# Nanobody substitutions against a chemosensory protein

The target was a chemosensory protein from Obtectomera: MTFLKCILGLGKCTAEGRELKSHITDALENECAKCTEKQKDGVKYVMKHMIKYKVDDWKKLTDKYDPENKYRTKYENQLREVEA

The starting nanobody, numbered sequentially along its chain, was: QVQLVESGGGSVQAGGSLRLSCVASGDTLPILVLGWFRQAPGKEREGVAALLPYSGSTYYADSVKGRFTVSLDNAKNTVYLQMNSLKPEDTALYYCAADTDDLSLTLDPEEYDYWGQGTQVTVSA

Computed backbone of the complex, before any changes:
């Protein structure tokens, strides 16, 4: 998945992918302080997918951008819940 | 595997409107880009509209700009193509497509890895 390599810093990003990456990293570093509400929704969609289906990549991402676990457990608890 | 099912095609007179629907279902892959394409008999498939679910950003072919609107209902996993001011030149088989590999707001069909079976739109003079 080319986009996952982009956000992990292991591959090239498209302009659109770079934008989403910046909001994903902001979510992990600053709880999406720079995000609009729509951007928060899109970030959560990607994170929910990674937590559910790409656990190893999620760990790599959070180890890189949230190494002190300021937000990762909060997102995991919020987003791991299936079909509300 | 993403499954895409189009509906809403039909016959209309020129100047009329149709709304196409595409329901996405049943997979572990994230949908990063959604697109509408069309193919008239004897012609190559061409891009019509694309949408990024993440941002809501859209892109349209010049031939449909101002007449067609792509939109997404996340609650229903459904992308729509509202087609207004239809012309006989819009007659084609319309396809819904998804890209699950990368974010690129593009009308290049080679960038899309999942495709519906298509729904026919016929516009009479």
């Amino acid at each position: 998945m080319t986009f996952l390599k982009c956000i992990l810093g292991l591959g090239k990003c498209t302009a659109e992918g770079r934008e989403l990456k910046s909001h994903i990293t902001d979510a992990l570093e600053n709880e999406c302080a720079k995000c609009t509400e729509k951007q928060k929704d899109g970030v959560k969609y990607v994170m929910k997918h990674m937590i559910k289906y790409k656990v190893d990549d999620w760990k790599k991402l959070t180890d890189k951008y949230d190494p002190e676990n300021k937000y990762r457990t909060k997102y995991e608890n919020q987003l791991r819940e299936v079909e509300a | 595997q993403v499954q895409l099912v189009e509906s809403g095609g039909g016959s209309v007179q020129a100047g009329g409107s149709l709304r196409l629907s595409c329901v996405a279902s049943g997979d572990t892959l994230p949908i990063l880009v959604l697109g509408w394409f069309r193919q008239a008999p004897g012609k190559e498939r061409e891009g019509v509209a694309a949408l990024l679910p993440y941002s809501g950003s859209t892109y349209y072919a010049d031939s449909v700009k101002g007449r067609f609107t792509v939109s997404l209902d996340n609650a229903k996993n459904t992308v729509y193509l509202q087609m207004n001011s239809l012309k006989p030149e819009d007659t084609a088989l319309y396809y819904c497509a998804a890209d699950t590999d990368d974010l690129s707001l593009t009308l290049d069909p080679e960038e899309y890895d999942y495709w519906g079976q298509g729904t026919q739109v016929t516009v009479s003079a």

Nothing was measured in the lab: the structures were computed, and each effect was judged from how a predicted interface scored.

1. The L52D mutant was a far poorer predicted binder than the starting design. In the binder's CDR2, L52 had packed against target E16, whereas with aspartate no reliable binding arrangement was found. The substitution shortened a nonpolar side chain and put a negative charge near a glutamate, so lost packing and repulsion probably both contributed.

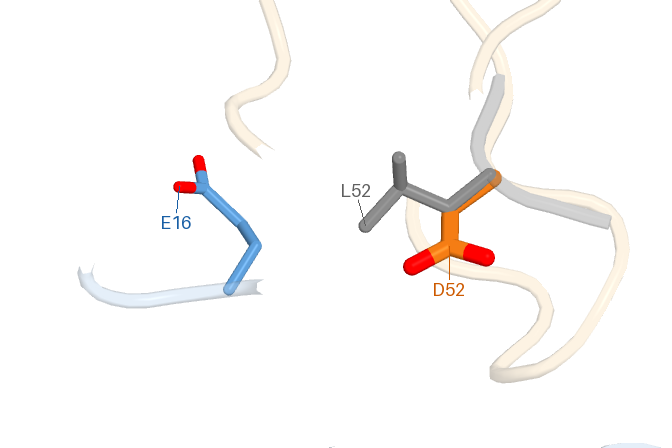
L52D beside target E16, with the mutant overlaid on the earlier pose, the old side chain gray, the new one orange and the target residue blue. Throughout, dashed lines are the polar contacts of just the one model drawn; a bond that most other predictions lack is treated as absent in the text.

2. With L105F, in CDR3, the modelled interface deteriorated. Binder L105 had lain against target E16 and hydrogen-bonded to it through the backbone. Phenylalanine kept the packing but lost the bond, perhaps because its bulky ring displaced the loop, and binder L103 gained contact with target G17.

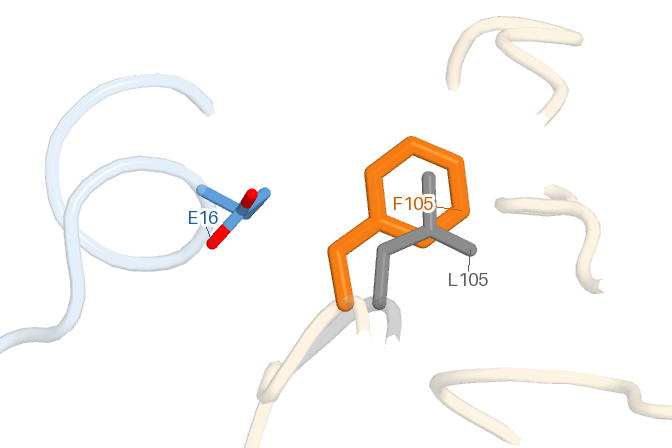
L105F and target E16.

3. L52Y/Y54E/L105F came out far behind in the prediction. The starting design's Y54 had rested on target L20 and G42 and hydrogen-bonded to H23, while both replaced leucines had touched target E16. The mutant had no dependable pose. Glutamate would be a poor substitute for a ring on a nonpolar surface, but the contributions of the three substitutions could not be separated.

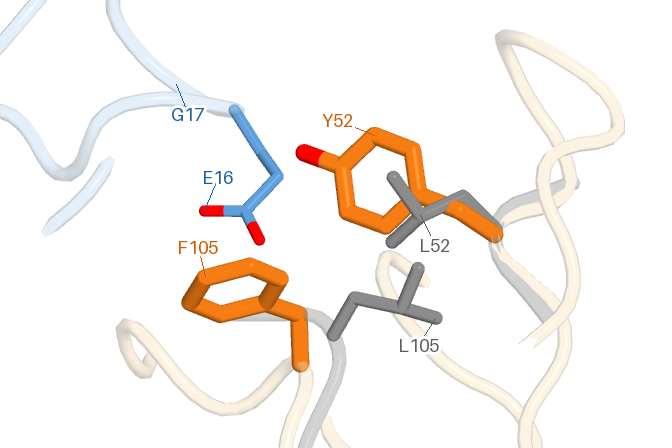
L105F and L52Y near target E16 and G17, with the mutant overlaid on the earlier pose.

4. The calculation disfavored S55R/G56S/L105T. Where serine had only grazed target K38, binder R55 formed a salt bridge with target E19, and S56 stayed as peripheral as the glycine. Binder T105 kept the leucine's contacts with target E16 and added a hydrogen bond. Across the interface, however, binder T28 lost its backbone bond to target H49. Attractive local contacts did not guarantee a better whole.

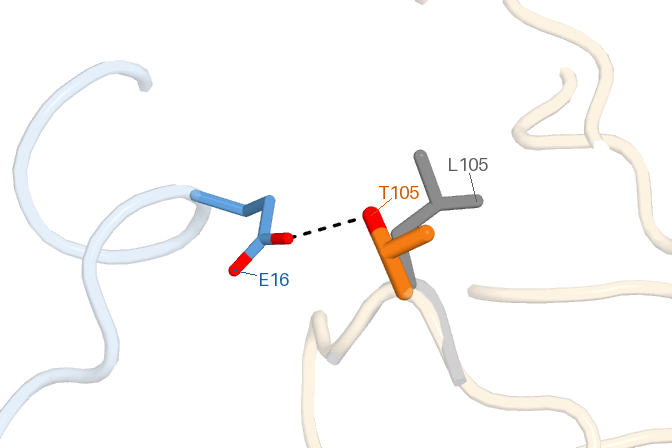
L105T and target E16.

5. D99L left the score essentially unchanged. Neither aspartate nor leucine at this CDR3 position made lasting contact with the target, which probably explains why removing a charge mattered so little. The starting design remained the running best.

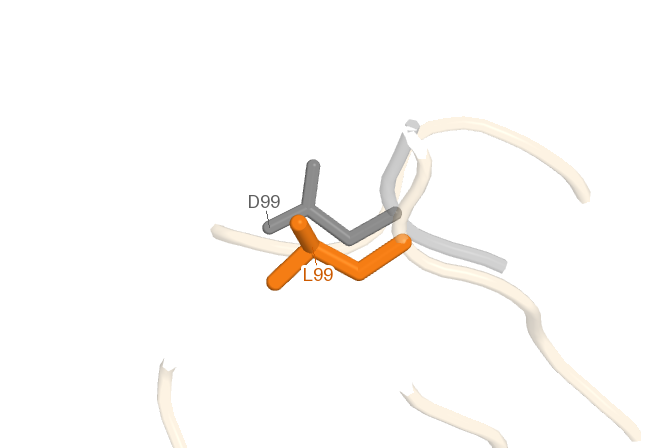
D99L, with no target residue near enough to draw.

6. P53T/G56L/T100G was markedly inferior by the score. Before and after, binder position 53 stayed clear of the target, while 56 and 100 merely brushed target K38 and M1, respectively. The losses lay elsewhere: binder T28 gave up its bond to target H49, and binder L105 let go of target E16. Exchanging proline and glycine alters backbone flexibility, so the loops may have changed shape.

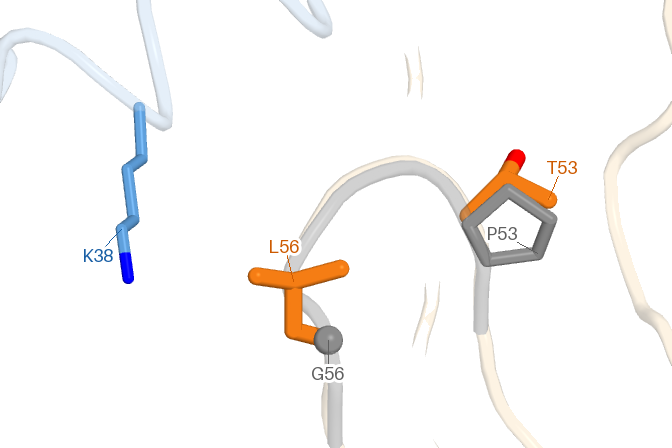
G56L and P53T, with target K38.

7. P30S/S55N/L103I was a better predicted binder and became the running best. The pose shifted. In CDR1, P30 had packed on target M1, Y45 and H49, whereas S30 lay against target Y53. In CDR3, I103 retained the leucine's contact with target F3 and reached V46, leaving T14, E16 and L20. Binder N55 touched the target only lightly.

Binder T28 lost its hold on target H49 and Y53, and binder D101 lost a backbone bond to target T2. In exchange, binder D27 met target Y53, and binder L29 settled against target Y45 and K48. Removing the proline may have let CDR1 fit this helix differently, although no substitution was tested alone.

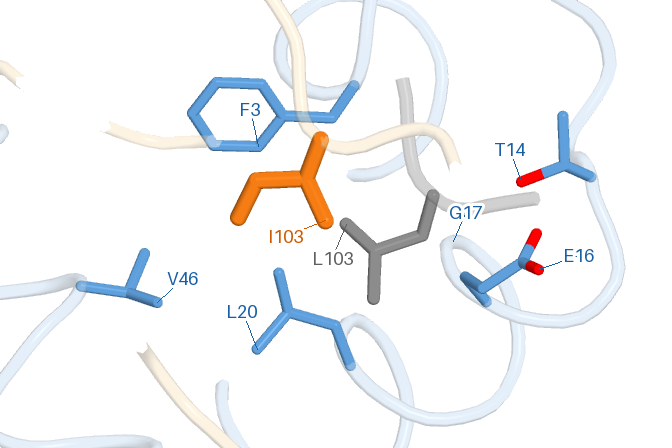
L103I among target F3, T14, E16, G17, L20 and V46.

8. D102E was disfavored by the calculation relative to the new running best. Binder D102 had packed on target T2 and F3 and hydrogen-bonded to the F3 backbone. Glutamate preserved these contacts and added a bond to T2, but binder T100 lost its backbone bond to target K54. The extra methylene may have nudged CDR3 out of position.

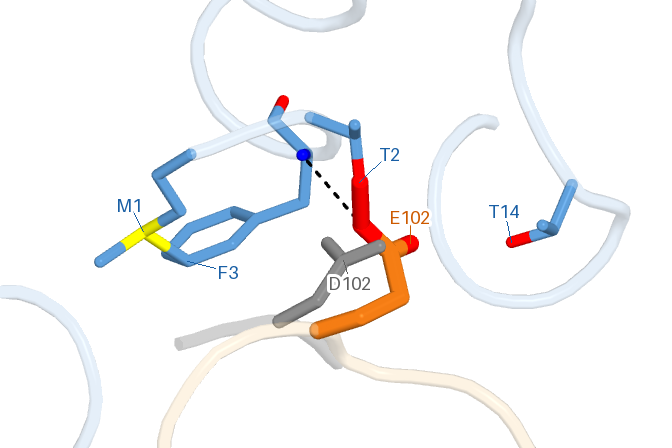
D102E with target M1, T2, F3 and T14.

9. D27R/P53V/L105E scored about level with the running best and was not carried forward. Binder position 27 still packed on target Y53 despite its reversed charge, and valine lay on target Y45 as proline had. Binder E105 lost the leucine's contact with target E16, as might be expected of two acids. New backbone bonds from binder T28 and L29 to target Y45 may have offset that loss.

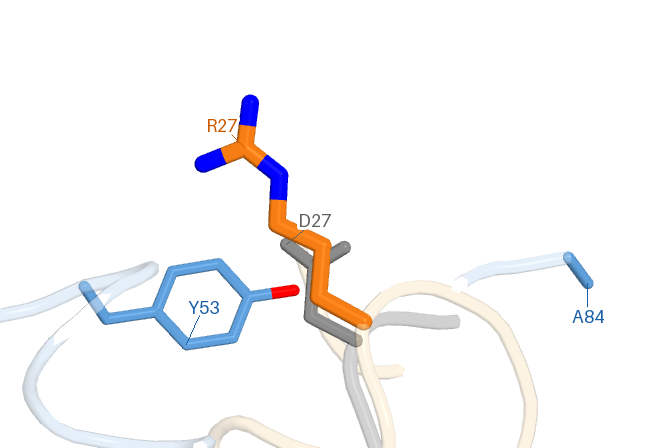
D27R with target Y53 and A84.

10. For L29T/I31V/L52Y, the modelled interface deteriorated sharply. In the running best, L29 packed among target Y45, K48, H49 and Y53, with a backbone bond to H49. Binder I31 made a backbone bond to target Y45, and binder L52 touched target E16. The mutant could not be placed with confidence. Threonine would offer less nonpolar surface than leucine, though either accompanying substitution could also have been responsible.

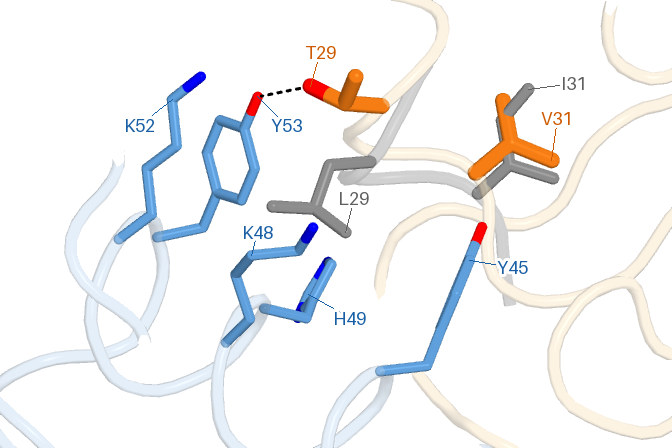
L29T and I31V with target Y45, K48, H49, K52 and Y53.

11. D27I/L29W/D102T proved a much poorer predicted binder. It replaced residues that had contacted target Y53, the helix around H49, and T2 and F3, and no trustworthy pose emerged. Tryptophan may have been too large for the leucine's site, while threonine lacked the carboxylate that had suited the target's N-terminal backbone.

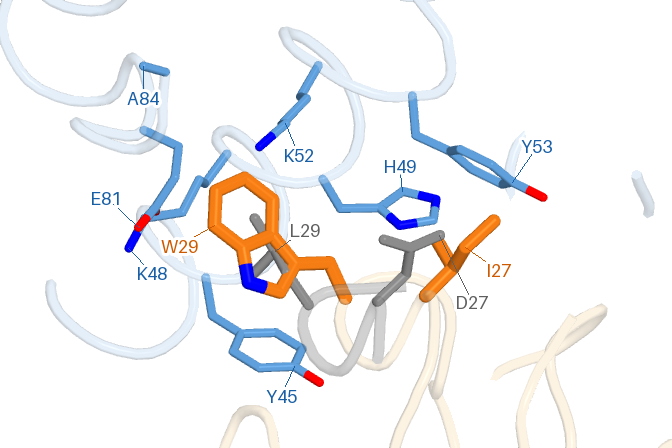
L29W and D27I with target Y45, K48, H49, K52, Y53, E81 and A84.

12. L29R was inferior by the score. Arginine kept contact with target Y53 and formed a salt bridge with target E81, but gave up the leucine's packing on Y45, K48 and H49 and its backbone bond to H49. Binder D27 gained a hydrogen bond to target Y53. This single substitution suggested that fitting snugly against the helix was worth more than the new polar contacts.

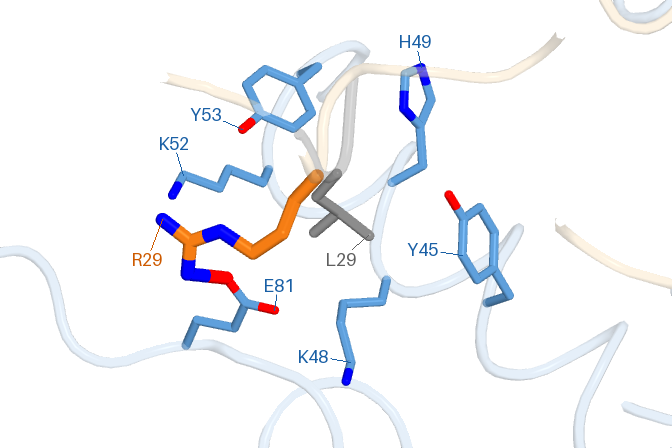
L29R with target Y45, K48, H49, K52, Y53 and E81.

13. The calculation strongly disfavored L29M/D101M/D102Y. Binder D101 had been only marginally in contact with target F3 and K54, but L29 and D102 had gripped the target's helix and N-terminus, respectively. No convincing complex was predicted. Because two acids disappeared at the same time, the result did not establish whether methionine alone could stand in for leucine.

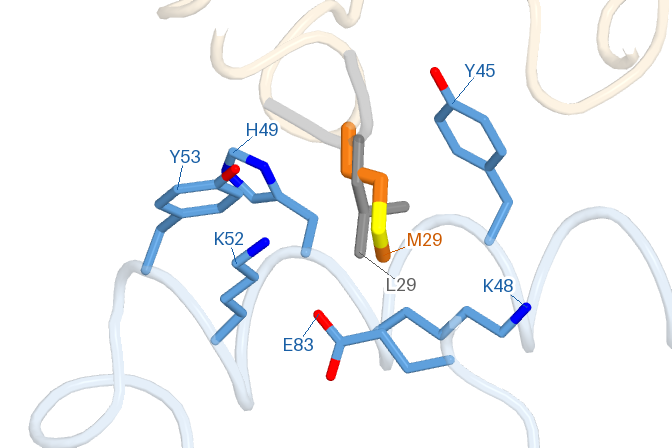
L29M with target Y45, K48, H49, K52, Y53 and E83.

14. G26K/P53V/L105E came out ahead in the prediction and became the running best. Binder K26, like the glycine, made no persistent contact. V53 kept the packing on target Y45, and E105 withdrew from target E16. Elsewhere in the binder, N55 gained a hydrogen bond to target E16, T28 a backbone bond to target Y45, and L29 contact with target K52, while D27 left target Y53. Mutant 9 differed only in carrying D27R instead of G26K, so the advantage over it arose in CDR1, presumably indirectly.

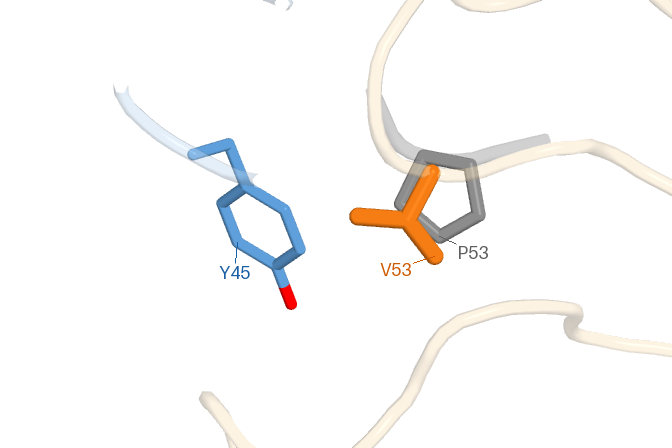
P53V and target Y45.

15. L29Y/L32M/I103L fell far behind the running best in the calculation. Binder Y29 kept the backbone bond to target H49 and the packing on Y45 and K48, but traded packing on H49, K52 and Y53 for L79 and V82. Binder M32 added target F3 and V46 to the leucine's contact with H49, and position 103 stayed on F3. Binder T100 switched its backbone bond from target K54 to H49, while binder D101 paired with K54. The larger CDR1 side chains may have disturbed the fit despite reaching new partners.

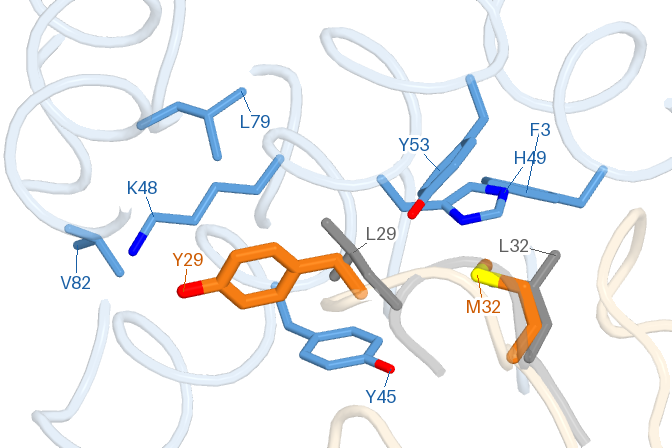
L29Y and L32M with target F3, Y45, K48, H49, Y53, L79 and V82.

16. D102S gave a poorer predicted binder. Binder D102 had hydrogen-bonded to the backbone of both target T2 and F3, whereas serine only skimmed T2. A carboxylate is a good acceptor for exposed backbone NH groups. Together with D102E, this suggested that the position needed both that group and aspartate's particular reach.

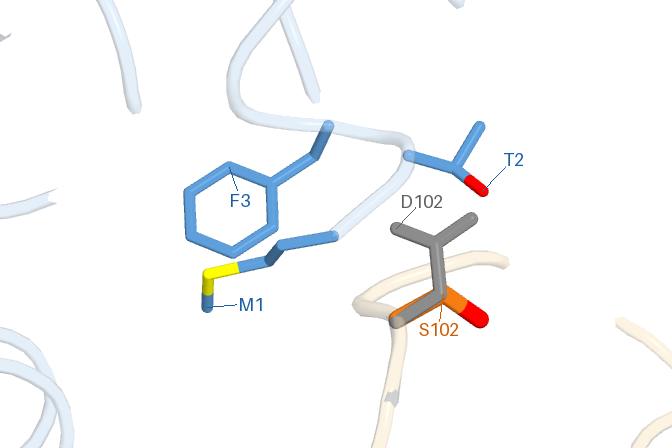
D102S with target M1, T2 and F3.

17. With S57H, the modelled interface improved, and this mutant became the running best. The CDR2 serine had hardly reached target E16, but histidine packed against it and formed a hydrogen bond. The longer side chain probably helped by bringing a donor within range of the carboxylate.

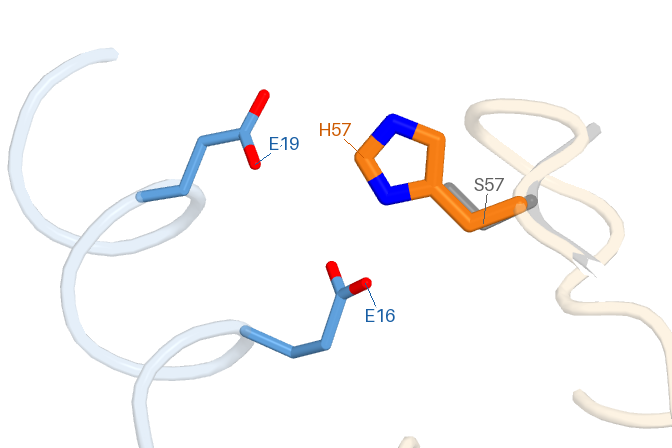
S57H with target E16 and E19.

18. L29R, made on this later background, was far inferior by the score. Leucine had packed on target Y45, K48, H49, K52, Y53 and E81. Arginine retained only E81, again through a salt bridge, and brought its positive charge close to target K48. Binder T28 lost its bond to target Y45, and binder L32 left target F3. New polar contacts from binder S30, Y54 and D101 apparently could not make up for the lost packing and likely repulsion.

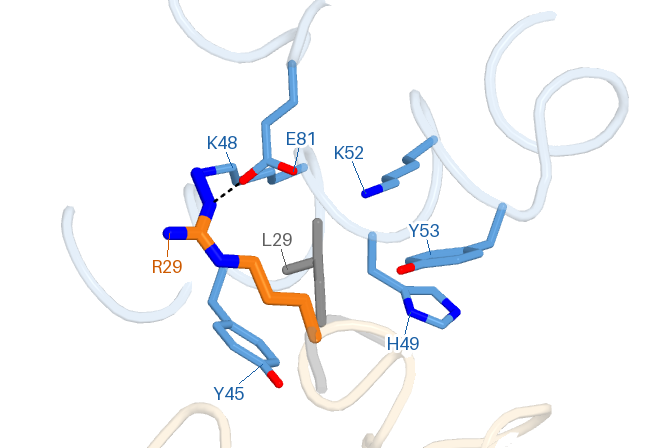
L29R with target Y45, K48, H49, K52, Y53 and E81.

The best design overall was mutant 17, carrying G26K/P30S/P53V/S55N/S57H/L103I/L105E. It was a far better predicted binder than the start, with a confidently modelled interface.

Its sequence was: QVQLVESGGGSVQAGGSLRLSCVASKDTLSILVLGWFRQAPGKEREGVAALLVYNGHTYYADSVKGRFTVSLDNAKNTVYLQMNSLKPEDTALYYCAADTDDISETLDPEEYDYWGQGTQVTVSA

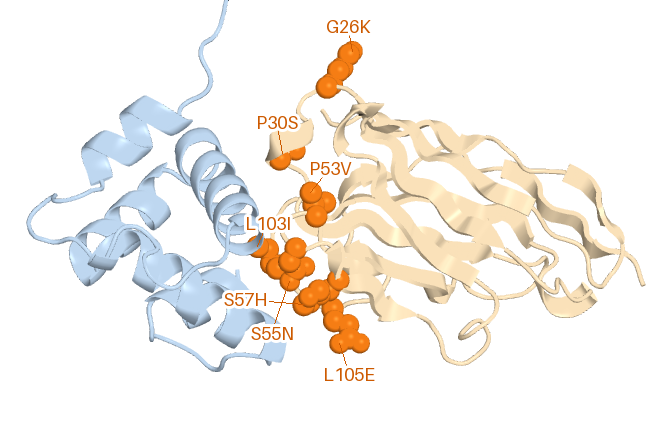
The final complex, with the target pale blue, the binder pale orange and the side chains that differ from the start as orange spheres.

The predictions favored a binder that engaged three parts of this target. Against the helix bearing target Y45, K48, H49, K52 and Y53, they favored leucine at binder position 29, supported by CDR1 backbone hydrogen bonds. Every mutant that replaced it fared worse, although only arginine was tested alone. Binder V53 and the ring of Y54 also packed on target Y45, with Y54 extending to L20, G42 and V46.

At the target's N-terminus, the predictions favored aspartate at binder position 102 to bond with the T2 and F3 backbone, with nonpolar binder L32 and I103 against F3. Around target E16, they favored leucine at binder position 52 for packing and hydrogen-bond donors nearby: N55, Y59 and, most clearly, H57. They argued against an acid at binder position 52, phenylalanine at 105, a longer or smaller side chain at 102, and trading the packing at 29 for a salt bridge.